Student: How can a nanobody grip a site where exposed phenylalanines sit beside charged side chains and a loop's polar backbone? The target is a polyhydroxyalkanoic acid system protein from Gammaproteobacteria.

Target: MSQISVERSHSLGLETARAKVGALAEKLTRDYGVECRWEGDTLQFSRTGVDGRIEVGEDKVRVDATLGFFFSALSSQIEHEIEKKLDKALQA

Starting nanobody: QVQLVESGGGLVQAGGSLRLSCAASGSIYSDPIMGWYRQAPGKERELVAAITYGGTPLYADSVKGRFTISRDNAKNTVYLQMNSLKPEDTAVYYCNFEQRITVGGRRVDVLYWGKGTPVTVSS

Modelled complex:
């Protein structure tokens, strides 16, 4: 298993950042069948082969994920894609 | 409790094609991921391709554009179409099956391996 941790600062504020993460979550559900659940300002997500969370704060967002057998083999590619998607989502 | 039956390997000249199949049977409970790893002599095994239950493929960079993975969920079967084969693709190809099950109230991912099917690509 592989672990991914990605953190980014932002100037959007909590409400806007949370809305952008919510939009990403809807896309993940639609495109990849990932189950998503909010617990406060932390989005929990899971499916076979992936468990993780996105913690949303006033000035930062943190993604932590644990990858299973198949996804671990591509952990660098997946981490890079997470970084790209998060950078794009957090643009004002 | 999941059995994997692989077929389709063999000897082929460079530039040729092969199609691997892997049928899964037994206790299939959720949205399994299926795919292939390969291992060449003296090398570590490496991912070739995987496909989610919903049909989303994943490929190693070394095979993108040449290999296509697909699945038939009704038959619990995964296919790997290997085109433009190179001597570097010579390896034993192992079918893999991963599913999430519940044991004692906990969700865990369980992994199964096929016996492997040899592929030799000659120049």

Tutor: It has to cover the greasy surface while giving polar groups partners to replace water. Every structure and outcome here is computed rather than measured, and may be mistaken. Numbering is sequential along each chain, with no antibody scheme.

Student: In the first trial, would the binder mutation T56->H weaken binding?

Tutor: No, it is predicted to bind about as well, so the start remains the running best. In CDR2, histidine keeps threonine's contact with target Y32 and adds a hydrogen bond to the backbone of target D31, without evident benefit.

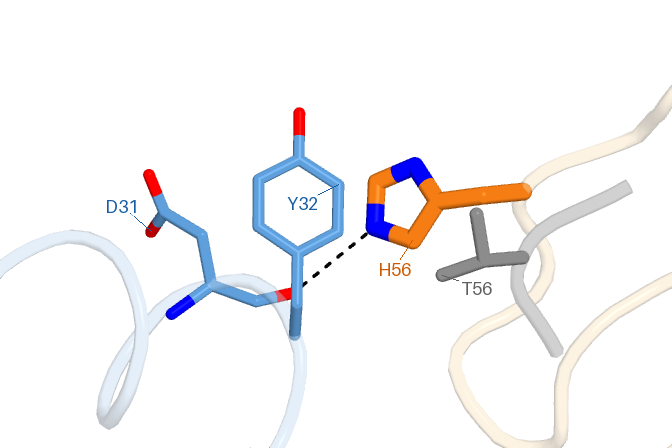
T56->H beside target D31 and Y32, with the old side chain gray, the new one orange and target residues blue. Here and below, any dashes link polar atoms that lie close in one sampled model; the text counts only contacts that most of the models share.

Student: Do T56->I and Y59->L improve binding?

Tutor: No, predicted binding stays about the same. Isoleucine still rests against target Y32, and binder position 59 only grazes the target with either side chain.

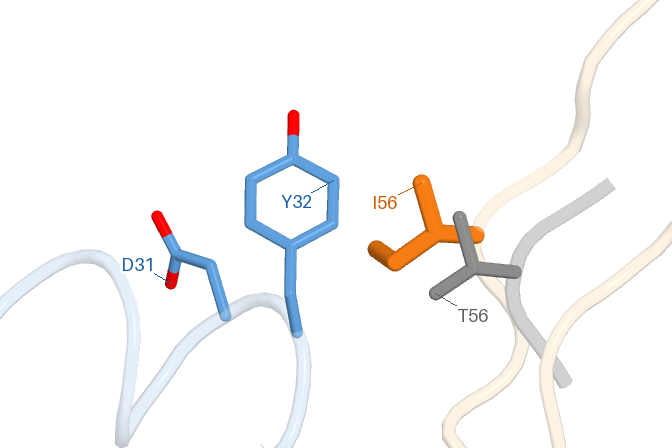
T56->I near target D31 and Y32.

Student: Does I33->R with T56->V help or hurt?

Tutor: It hurts badly in the prediction. I33 in CDR1 lies against target T48, F70 and F71, where a charge is plausibly unwelcome. But the variant cannot be placed reliably, and neither mutation is tested alone.

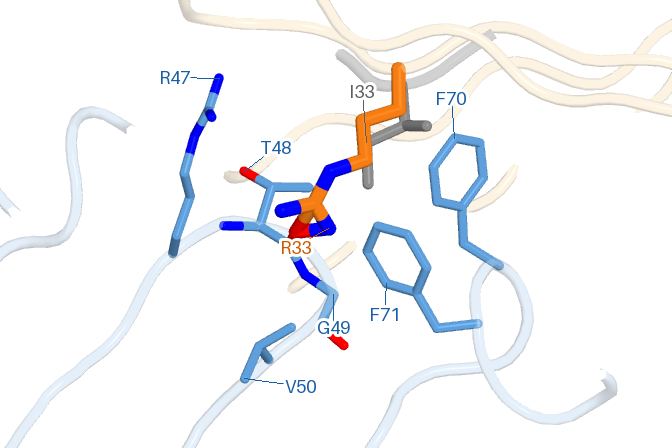
I33->R with target T48, F70 and F71.

Student: Would D31->H with Q99->M bind less well than the running best?

Tutor: Yes, it is expected to. Binder D31 makes a salt bridge with target R47 and a hydrogen bond to target T48, whereas histidine only brushes T48. Position 99 in CDR3 hardly engages either way, so the lost polar contacts are the likelier cause.

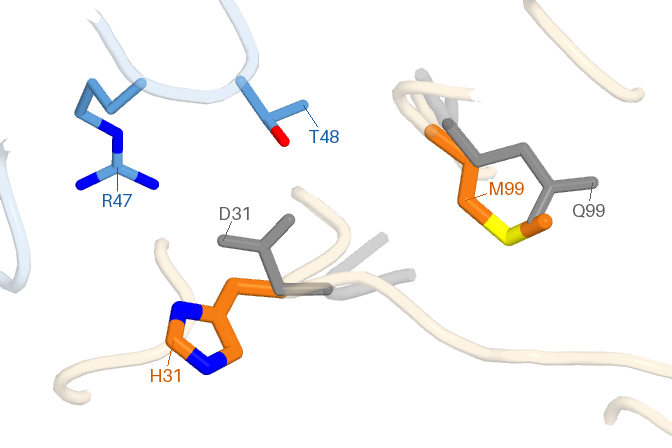
D31->H and Q99->M near target R47 and T48.

Student: Does N96->D strengthen binding?

Tutor: No, computed binding is about level. At this CDR3 position, the similarly shaped aspartate meets target F69 and F70 as asparagine does.

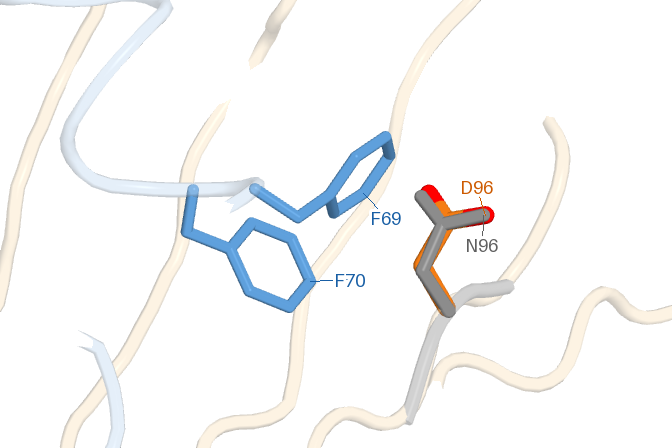
N96->D beside target F69 and F70.

Student: Does P32->W help or hurt?

Tutor: It helps predicted binding and gives a new running best. Proline makes no steady contact, while the tryptophan's backbone hydrogen-bonds to target R47. Replacing proline frees a backbone NH and may let CDR1 settle differently. Binder D61 also gains a hydrogen bond to target Q77, although binder D31 loses its salt bridge.

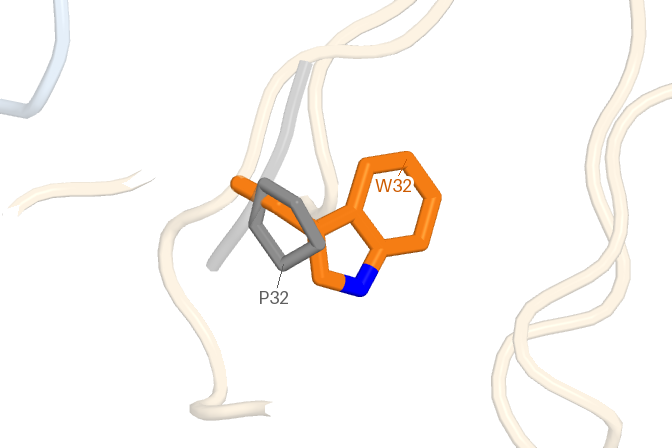
P32->W, with no target residue close enough to draw.

Student: Would adding G54->Y weaken binding?

Tutor: No, it is predicted to bind better, and it is carried forward. Glycine offers no steady contact, but tyrosine reaches from CDR2 to target D31, Y32 and G33, probably covering unused surface. The backbone of binder Y59 also gains a hydrogen bond to target Q77.

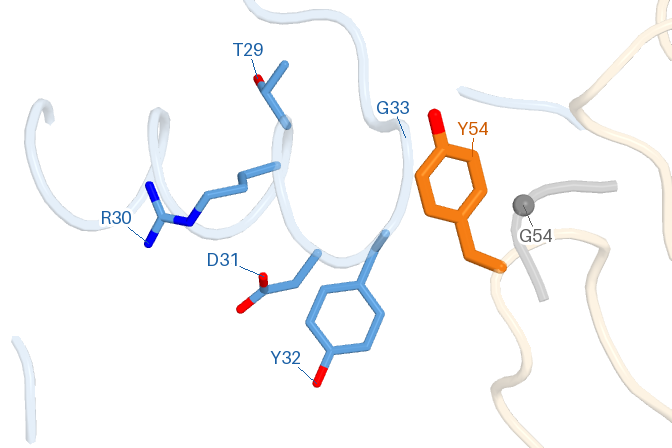
G54->Y with target D31, Y32 and G33.

Student: Does W32->M make it bind better?

Tutor: No, modelled binding is far worse. The backbone hydrogen bond to target R47 goes, as does binder T52's contact with that arginine. Methionine also has a backbone NH, so removing proline seems insufficient; the large ring may help shape the loop.

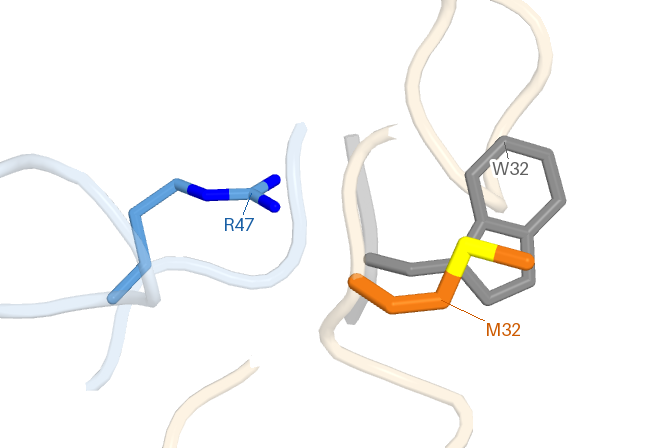
W32->M near target R47.

Student: Do I33->W and T52->Q help or hurt?

Tutor: They hurt predicted binding greatly. Tryptophan adds a hydrogen bond to the backbone of target T48, and glutamine in CDR2 adds one to target R47. Yet binder D31 and W32 lose their backbone bonds to R47, suggesting that the added bulk displaces CDR1.

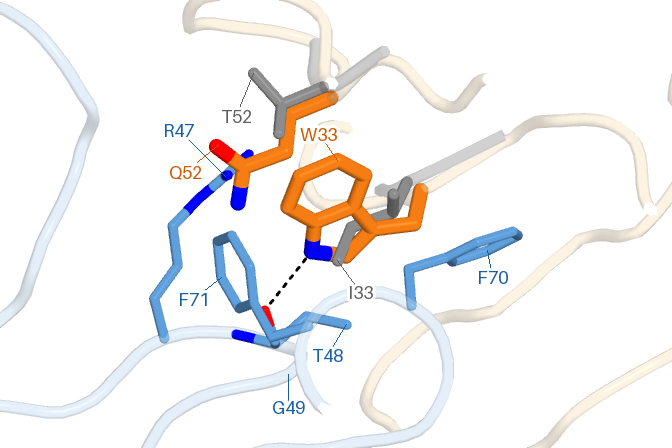
I33->W and T52->Q among target R47, T48, F70 and F71.

Student: Would L58->I with E98->Y bind less well?

Tutor: Yes, far less well by prediction. In CDR2, isoleucine keeps leucine's contact with target F71 but loses target L74. In CDR3, tyrosine retains target T48 and F70 and adds G49, while binder W32 loses its bond to target R47. Either mutation could be responsible.

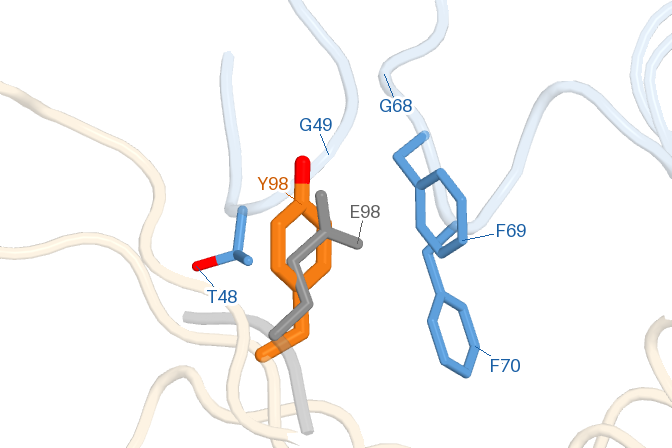
E98->Y beside target T48, G49, F69 and F70.

Student: Does T56->H with L58->R improve binding?

Tutor: Yes, predicted binding goes up, and both join the running best. Arginine gives up target F71, keeps L74, reaches I78 and forms a salt bridge with E81. Its long chain and charged tip appear to suit this greasy helix with an acidic edge. Histidine again bonds to the backbone of target D31, but alone it is neutral in the starting design, so arginine probably supplies the gain.

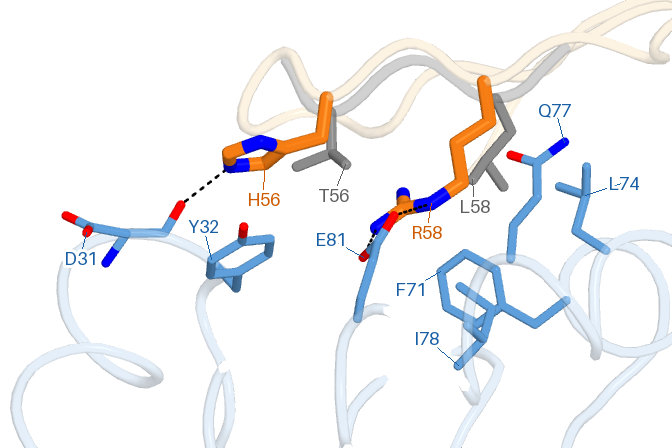
L58->R and T56->H with target D31, Y32, L74, I78 and E81.

Student: Does I33->L with Y59->N help or hurt?

Tutor: It hurts sharply in the model. Leucine still touches target T48, F70 and F71, and asparagine keeps the backbone bond to target Q77. The contacts don't explain this loss.

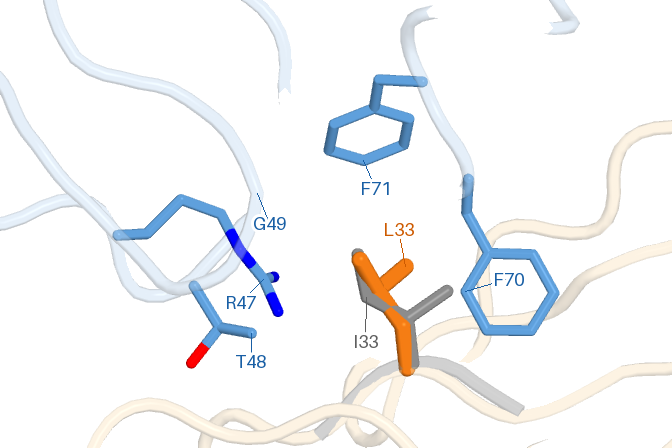
I33->L near target T48, F70 and F71.

Student: Would G35->I bind less well than the running best?

Tutor: Yes, predicted binding is much weaker. This CDR1 glycine only skims target F70, and isoleucine presses against it. Binder N96 and E98 lose interactions with target F69, and binder R58 loses target I78, so glycine may leave room that the target needs.

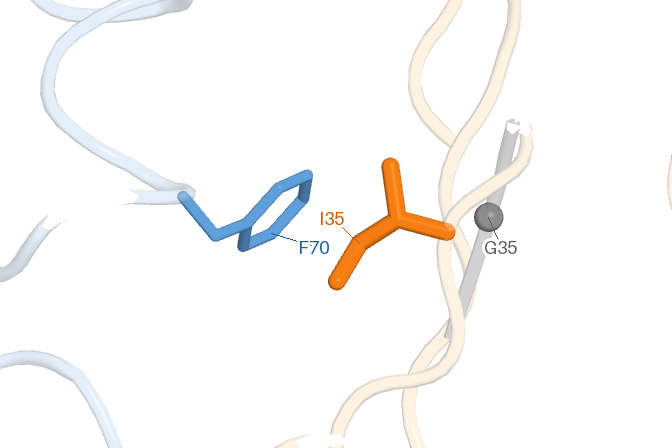
G35->I beside target F70.

Student: Does R100->L strengthen binding?

Tutor: No, it is computed to bind far worse. Leucine in CDR3 still lies against target R47 and T48, but cannot reproduce arginine's salt bridge with target D51 or its hydrogen bond to the R47 backbone. Binder D31 and W32 also lose their backbone bonds to R47.

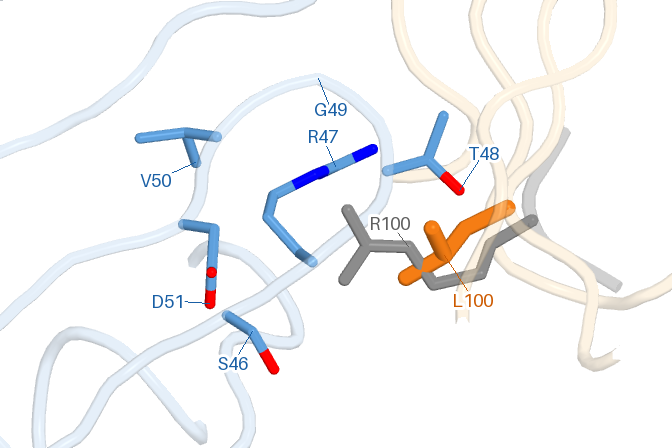
R100->L with target R47, T48 and D51.

Student: And R100->W, help or hurt?

Tutor: It hurts predicted binding, though less severely. Tryptophan spreads over target R47 through D51, plus G68, but lacks the same two polar links. Wider coverage seems to compensate only partly.

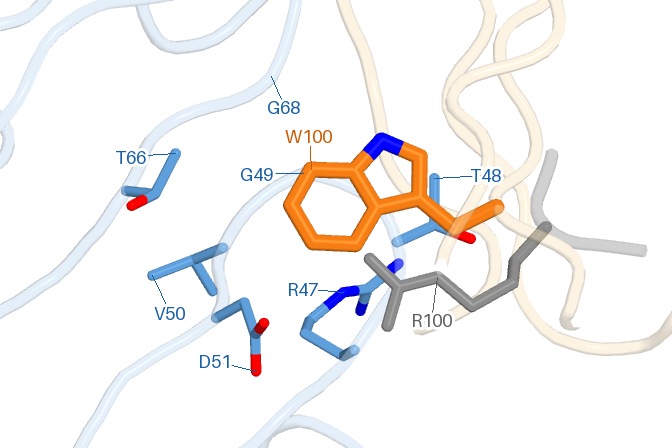
R100->W with target R47 through D51 and G68.

Student: Would D31->E weaken binding?

Tutor: Yes, that is the prediction. Binder D31 now hydrogen-bonds to target R47 and T48. Glutamate bonds only to T48, and binder W32 loses its bond to R47 too. The charge is unchanged, so the extra length probably spoils the fit.

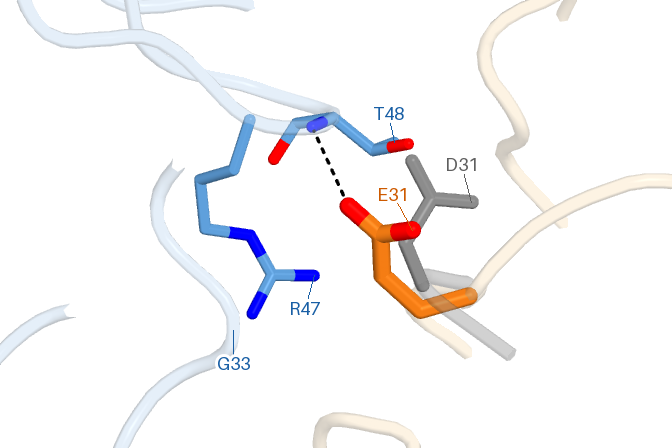
D31->E near target G33, R47 and T48.

Student: Do R107->F and L111->Y improve binding?

Tutor: No, expected binding is far worse. R107 in CDR3 forms a salt bridge with target E35 and a hydrogen bond to target S46, while phenylalanine merely grazes both. Binder position 111 touches target F69 either way, and binder D109 loses its hold on target T48 and G49. Lost polar pairing is a plausible cause, though the mutations aren't separated.

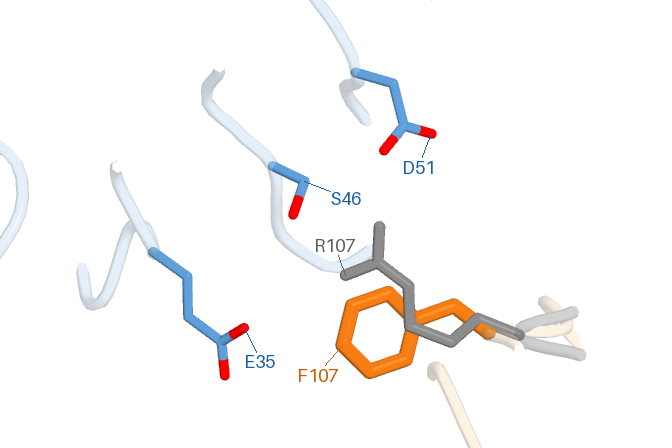
R107->F near target E35, S46 and D51.

Student: Which design comes out best overall?

Tutor: The one carrying P32->W, G54->Y, T56->H and L58->R. It is predicted to bind far better than the start, with a confidently modelled interface.

Final nanobody: QVQLVESGGGLVQAGGSLRLSCAASGSIYSDWIMGWYRQAPGKERELVAAITYYGHPRYADSVKGRFTISRDNAKNTVYLQMNSLKPEDTAVYYCNFEQRITVGGRRVDVLYWGKGTPVTVSS

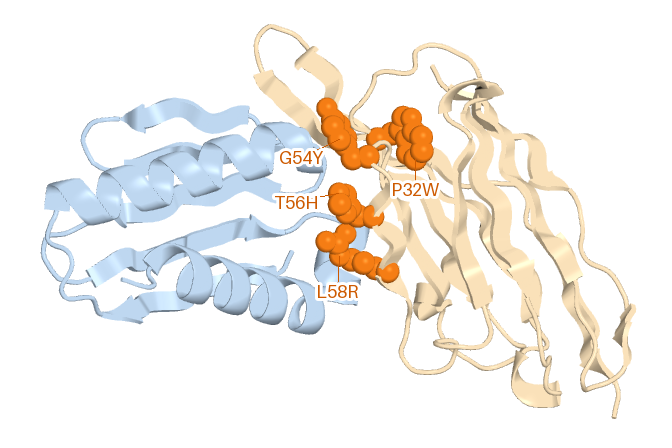
The final complex, with the target pale blue, the binder pale orange and side chains that differ from the start as orange spheres.

Student: So what does this target want from a binder?

Tutor: The predictions favor a close-fitting, largely hydrophobic cradle for target F69, F70 and F71, built from binder I33, Y37, L47, A50, L111 and W113, together with N96 and E98. Keep binder G35 small, and be wary of changing I33, since every variant that does so fares far worse, albeit with a second mutation.

Along target R47 and T48, they favor hydrogen bonds from CDR1, with a short aspartate at binder position 31 and tryptophan at 32. Around this core, binder arginines at 58, 100 and 107 pair with target E81, D51 and E35 respectively, and tyrosine at binder position 54 extends the interface, while position 56 is tolerant. Avoid trading those arginines for hydrophobic side chains, or adding bulk that gains contact at the expense of the backbone hydrogen bonds.